# Fitting a minibinder to an LprI family protein

How does a small protein grip a surface where oily and charged side chains sit side by side? Covering the oily ones pays, but covering a charge costs energy unless a partner replaces the water it loses. Our target, a lysozyme inhibitor LprI family protein from Clostridiaceae, poses this problem on its helices, where Phe132, Tyr143 and Ile166 lie among Asp136, Asn140, Lys147 and several arginines.

Target sequence: MKKILILTTVLFMLIMTGCNNNEKDDTKSVESAQTVYCDKCGEESKEVTKFCSNCGEEAKWLAEKPDISKVKKEEAKDESKEVDNNKEESKHSYKDEYINKLNSLEEGMSDLDYLYENGVTAEMNEAEATKFGRWDNMLNEIYSLLKTQLTESEMNDLRSKQRSWIEYRDKTADRESSECGGSMAGVQYNTTMGRVTKERCYELVNTYMK

Starting binder, 65 residues: MYKNLKIKTPKEAVEFLKKAKEENDPELLEAVFDVALSSPIIRKALEEAAKELGLEEEFKEFLKQ

Every structure and binding effect here is computed, with none measured. Each variant carries one swap in the binder and is compared with the working design, the best so far.

## 1. Ile41 to Val

Problem: Would the Ile41 to Val variant be preferred over the starting design for engaging the target?

Solution: No, the starting design is predicted to bind better. Ile41, in the binder's third helix, rests against the target's Phe132 and Asp136. Valine, one carbon shorter, loses Phe132 and only grazes Asp136, so the extra reach seems useful.

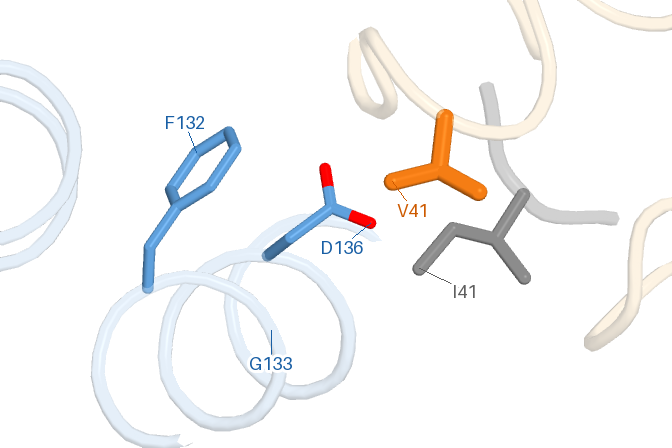
Ile41 to Val beside Phe132, Gly133 and Asp136, with the old side chain gray, the new one orange and target residues blue. Dashes in these pictures mark polar contacts in a single prediction; only those that persist from model to model count as bonds in the text.

## 2. Phe62 to Asp

Problem: Does the Phe62 to Asp variant gain or lose affinity?

Solution: It loses a great deal of predicted affinity. Phe62, in the binder's fourth helix, makes a backbone hydrogen bond to the target's Arg163. An acid might seem a natural partner for arginine, yet the variant finds no reliable placement. The ring may matter in ways this bond does not reveal.

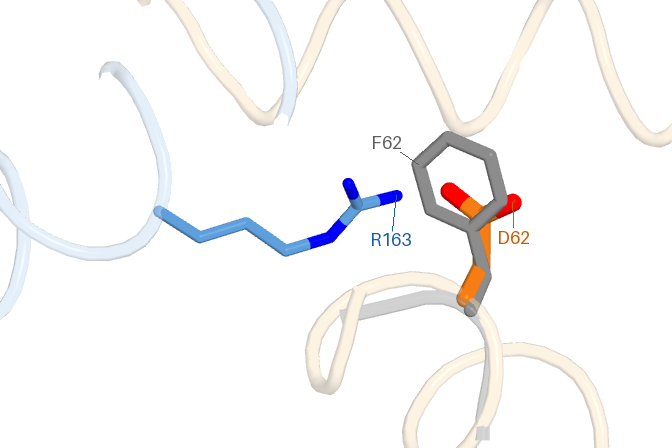
Phe62 to Asp near the target's Arg163, with the variant laid onto the earlier pose.

## 3. Phe62 to Met

Problem: If we swap Phe62 to Met, does the binder hold on any differently?

Solution: Yes, its modelled hold is far weaker. Methionine stays oily but is slim and flexible, and the complex becomes too uncertain to confirm the bond to the target's Arg163. Hydrophobic character alone is apparently insufficient.

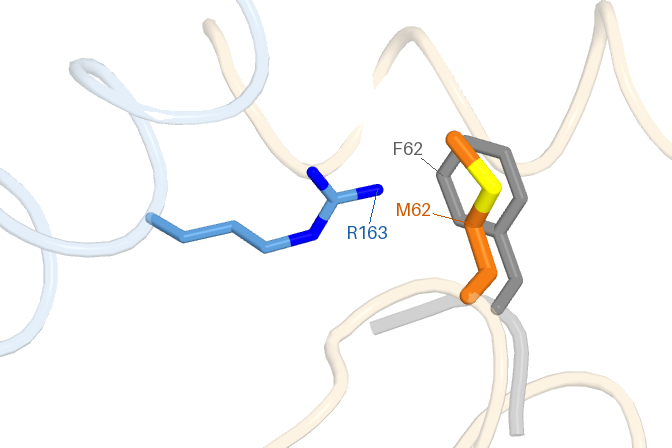
Phe62 to Met beside the target's Arg163.

## 4. Ala36 to Met

Problem: What would you expect Ala36 to Met to do to binding strength?

Solution: Weaken it sharply, the prediction says. Ala36, in the binder's second helix, just brushes the target's Ile166. With methionine, no dependable binding arrangement emerges. Perhaps the longer side chain crowds the binder's own helices.

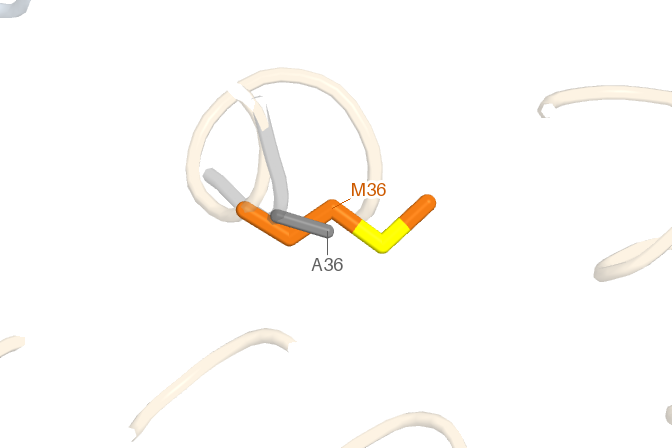
Ala36 to Met laid onto the earlier pose, with no target residue close enough to draw.

## 5. Ile41 to Gly

Problem: Would the Ile41 to Gly variant be preferred over the working design?

Solution: No, the working design is predicted to bind far better. Glycine removes the side chain that meets the target's Phe132 and Asp136, and the docking becomes uncertain. This fits the milder loss with valine, though glycine may also loosen the helix.

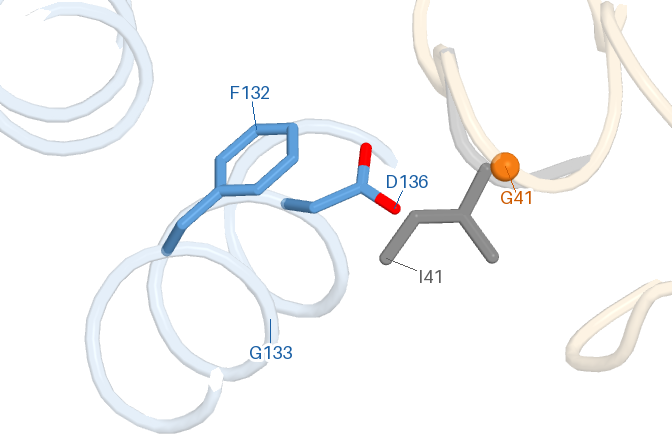
Ile41 to Gly beside the target's Phe132, Gly133 and Asp136.

## 6. Ile7 to Arg

Problem: Does affinity rise or fall with Ile7 to Arg?

Solution: Computed affinity falls steeply. Ile7 lies in a binder loop whose backbone hydrogen-bonds to the target's Asn140. Arginine has the same backbone atoms, yet yields no trustworthy pose. Isoleucine's oily side chain may help hold the loop in position.

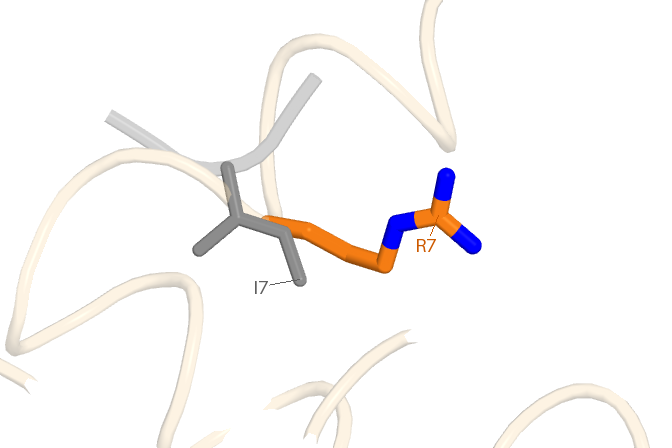
Ile7 to Arg laid onto the earlier pose, with no target residue within drawing range.

## 7. Phe62 to Gln

Problem: If we swap Phe62 to Gln, does the hold on the target change?

Solution: Yes, much of the predicted hold is lost. Glutamine could in principle add a hydrogen bond to the target's Arg163, but the binder has no clear placement. A neutral polar group seems no better a substitute for the ring than an acid.

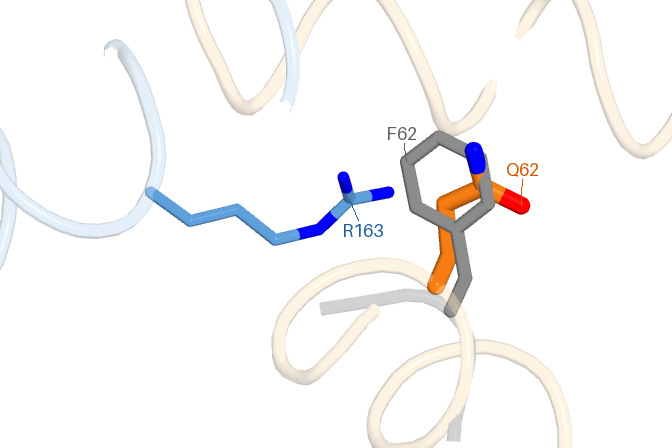
Phe62 to Gln near the target's Arg163, with the variant laid onto the earlier pose.

## 8. Ser39 to Tyr

Problem: What should Ser39 to Tyr do to binding, if anything?

Solution: Probably weaken it greatly, by the computation. Ser39, in the loop between the binder's second and third helices, hydrogen-bonds to the target's Asp136. Tyrosine carries its hydroxyl at the far end of a bulky ring, and the pose is left in doubt. This spot may only have room for something small.

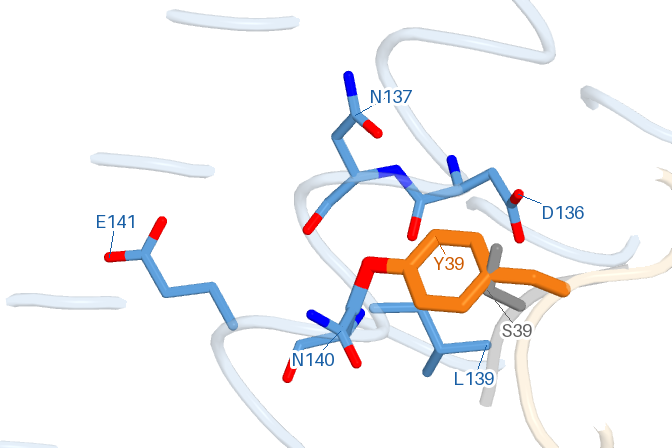
Ser39 to Tyr among the target's Asp136, Asn137, Leu139, Asn140 and Glu141.

## 9. Phe62 to Leu

Problem: Would the Phe62 to Leu variant be favored for engaging the target?

Solution: No, the working design is expected to bind much better. Leucine is oily and suits helices, but it too leaves the complex unresolved, with no assurance of the bond to the target's Arg163. Aspartate, methionine, glutamine and leucine all lack the flat aromatic ring, which may brace this end of the binder.

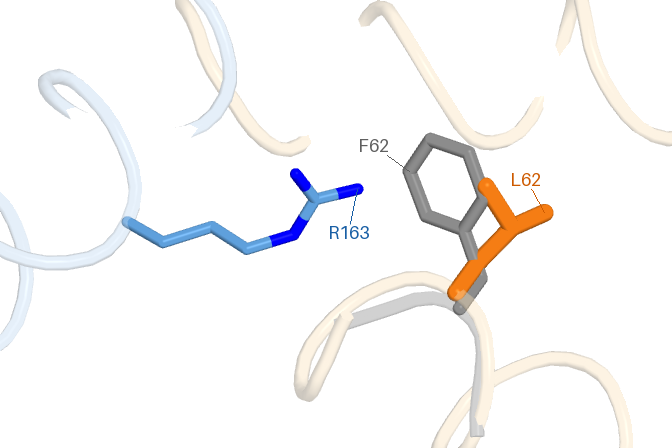
Phe62 to Leu near the target's Arg163, with the variant laid onto the earlier pose.

## 10. Leu63 to Met

Problem: Does the Leu63 to Met variant gain or lose affinity?

Solution: Neither; predicted affinity is about the same, so we keep leucine. Leu63, in the binder's fourth helix, makes a backbone hydrogen bond to the target's Arg163. With methionine the pose shifts, leaving only glancing contact with Arg163 and Ile166. That bond appears dispensable.

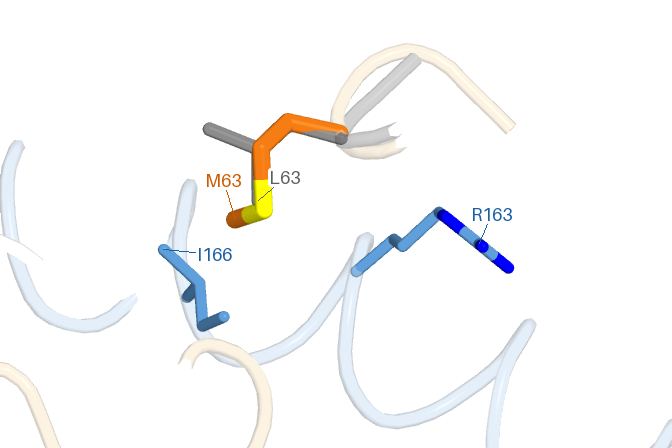
Leu63 to Met beside the target's Arg163 and Ile166.

## 11. Ile41 to Asp

Problem: If we swap in Ile41 to Asp, does the binder grip any differently?

Solution: Yes, its modelled grip is much poorer. Packing on the target's Phe132 and Asp136 gives way to a negative charge close to Asp136, and repulsion probably compounds the loss. Elsewhere, the binder's Ser39 gains packing on the target's Asn140, while Leu63 loses its bond to Arg163.

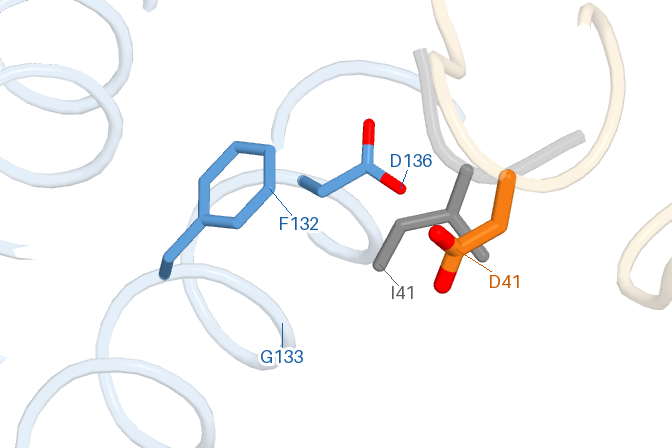
Ile41 to Asp beside the target's Phe132, Gly133 and Asp136.

## 12. Leu63 to Val

Problem: What would you expect of Leu63 to Val for binding strength?

Solution: It is predicted to strengthen binding, and this variant becomes the working design. Valine gives up the backbone bond to the target's Arg163, making only faint contact, while the binder's Ser39 gains packing on the target's Asn140. A smaller side chain may let the binder settle better. The contacts alone do not explain the gain, since the same Ser39 packing appears with Asp41.

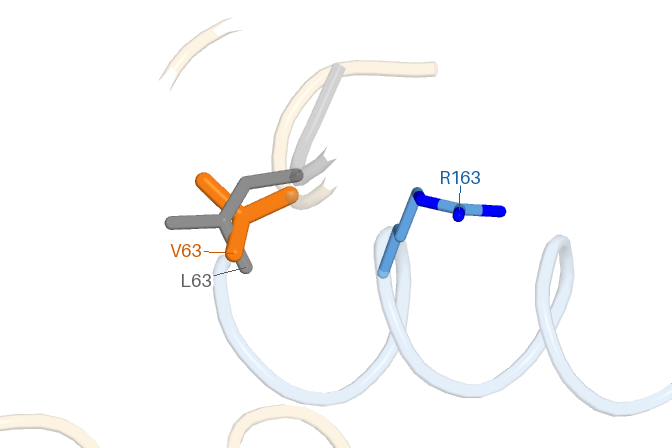
Leu63 to Val near the target's Arg163, with the old binder laid onto the new pose.

## 13. Ile41 to Gly, alongside Val63

Problem: With Val63 in place, would Ile41 to Gly be preferred over the working design?

Solution: No, the working design is predicted to bind far better. Its Ile41 now rests on the target's Asn54 and Asp136. Glycine retains only a trace of contact with Asp136, and the pose moves. In both backgrounds, this position seems to need a substantial side chain.

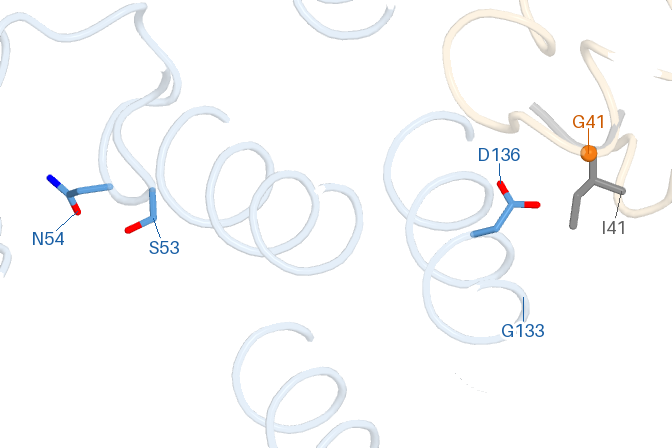
Ile41 to Gly among the target's Ser53, Asn54, Gly133 and Asp136.

## 14. Ile7 to Asn

Problem: Is affinity gained or lost with Ile7 to Asn?

Solution: Much of the computed affinity is lost. Isoleucine's backbone bonds to the target's Asn140, whereas the asparagine variant cannot be placed with any certainty. Arginine and asparagine differ in size and charge but are both polar, which suggests the loop relies on a hydrophobic anchor.

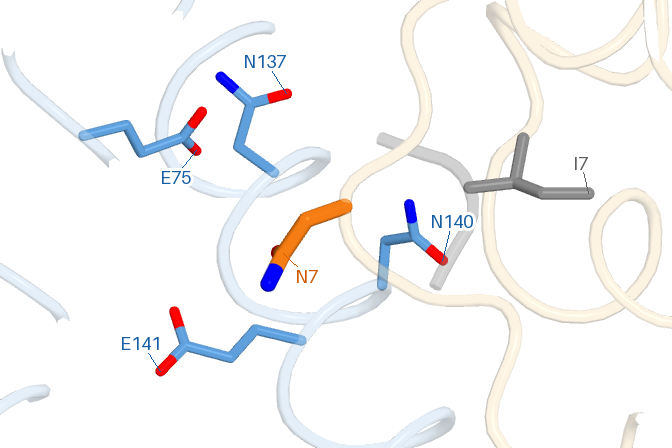
Ile7 to Asn laid onto the earlier pose, near the target's Glu75, Asn137, Asn140 and Glu141.

## 15. Ile42 to Lys

Problem: If we swap Ile42 to Lys, does the binder hold on any differently?

Solution: Not really; the modelled hold is much as before, and isoleucine stays. Ile42, in the binder's third helix, only skims the target's Asn140. Lysine forms a salt bridge with Asp136 and a hydrogen bond to Asn137. The cost of shedding water and pinning a flexible chain may cancel their benefit.

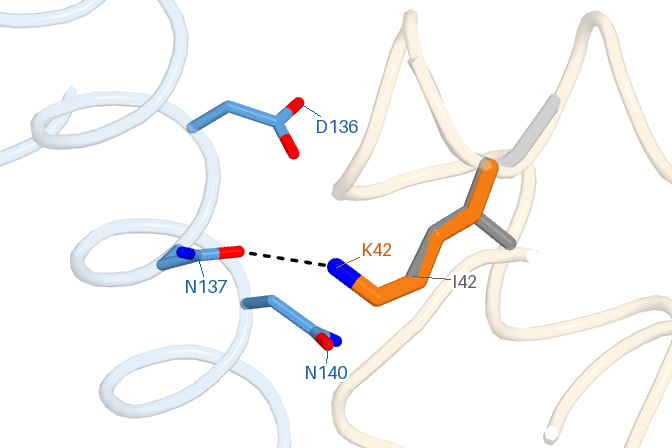
Ile42 to Lys near the target's Asp136, Asn137 and Asn140, with the old binder laid onto the new pose.

## 16. Lys6 to Leu

Problem: What might Lys6 to Leu do to the strength of binding?

Solution: Probably weaken it, according to the prediction. Lys6, in a binder loop, has no lasting contact with the target, and leucine merely brushes Ser144. These contacts leave the loss unexplained, though lysine may simply suit a watery setting better.

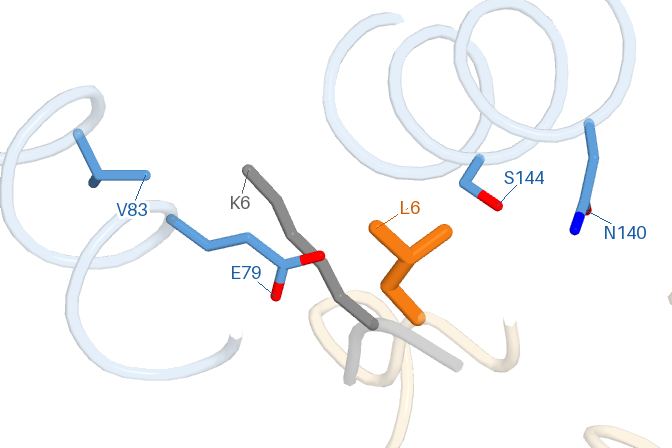
Lys6 to Leu near the target's Glu79, Val83, Asn140 and Ser144.

## 17. Pro40 to Val

Problem: Would the Pro40 to Val variant be preferred for engaging the target?

Solution: Yes, it is predicted to bind far better and becomes the working design. Pro40, at the start of the binder's third helix, lies against the target's Phe132, Asp136 and Arg169. The pose shifts with valine, which keeps the Phe132 packing and drops that on Arg169. The backbones of both Val40 and Ile41 now hydrogen-bond to Asp136.

Proline has no backbone NH to donate, and valine restores one. The free NH groups at the start of a helix suit a carboxylate well, which plausibly explains the gain.

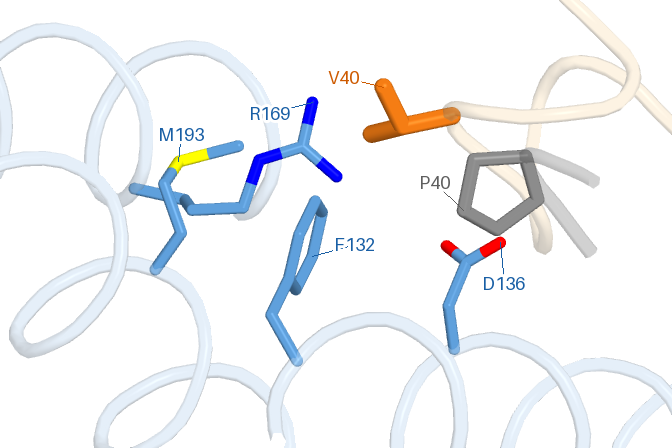
Pro40 to Val among the target's Phe132, Asp136, Arg169 and Met193.

## 18. Glu12 to Ile

Problem: Does the Glu12 to Ile variant gain or lose affinity?

Solution: Neither; computed affinity is roughly conserved, so glutamate stays. Position 12 is in the binder's first helix, and neither side chain keeps contact with the target. The pose shifts, but with no evident benefit.

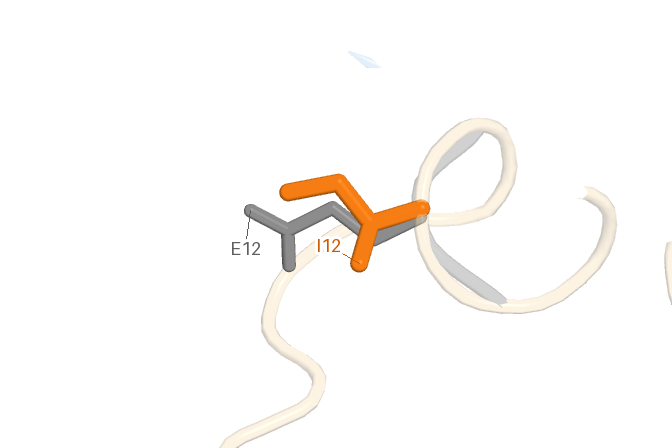
Glu12 to Ile, with the old binder laid onto the new pose and no target residue near enough to draw.

## What the target asks of a binder

The best design overall carries Leu63 to Val and Pro40 to Val. It is predicted to bind far better than the start, with a confidently modelled interface.

Final binder: MYKNLKIKTPKEAVEFLKKAKEENDPELLEAVFDVALSSVIIRKALEEAAKELGLEEEFKEFVKQ

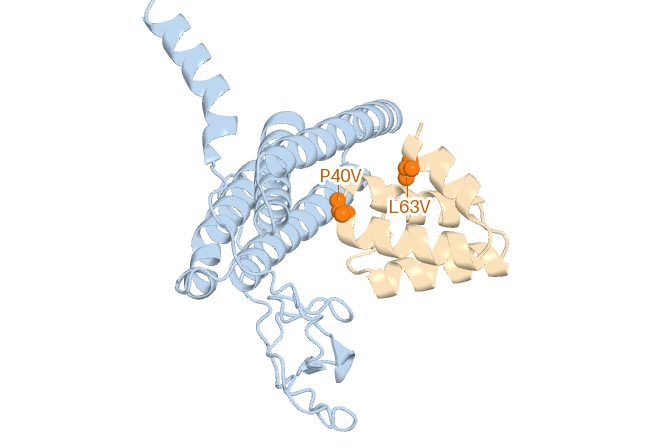
The whole final complex, with the target pale blue, the binder pale orange and the side chains that differ from the start as orange spheres.

The predictions favor surrounding the target's Asp136 with hydrogen bonds, from a small Ser39 and the backbones of binder residues 40 and 41. Valine at 40 also covers the target's Phe132, and isoleucine is preferred at 41.

In the binder's second helix, Asp34 forms salt bridges with the target's Lys147 and Arg159 and hydrogen-bonds to Tyr143. Leu37 lies against Arg159 and Arg163, with a backbone bond to Gln162, and Ser38 bonds to Asn140. These binder positions go untested, so their acidic, oily and small polar side chains are supported by modelled contacts alone.

The predictions also favor hydrophobic Ile7 and aromatic Phe62, whose backbones bond to the target's Asn140 and Arg163, along with compact valine at 63 and lysine at 6. They argue against bulk at 36 or 39, proline at 40, a shorter or acidic residue at 41, polar side chains at 7, and removing the ring at 62.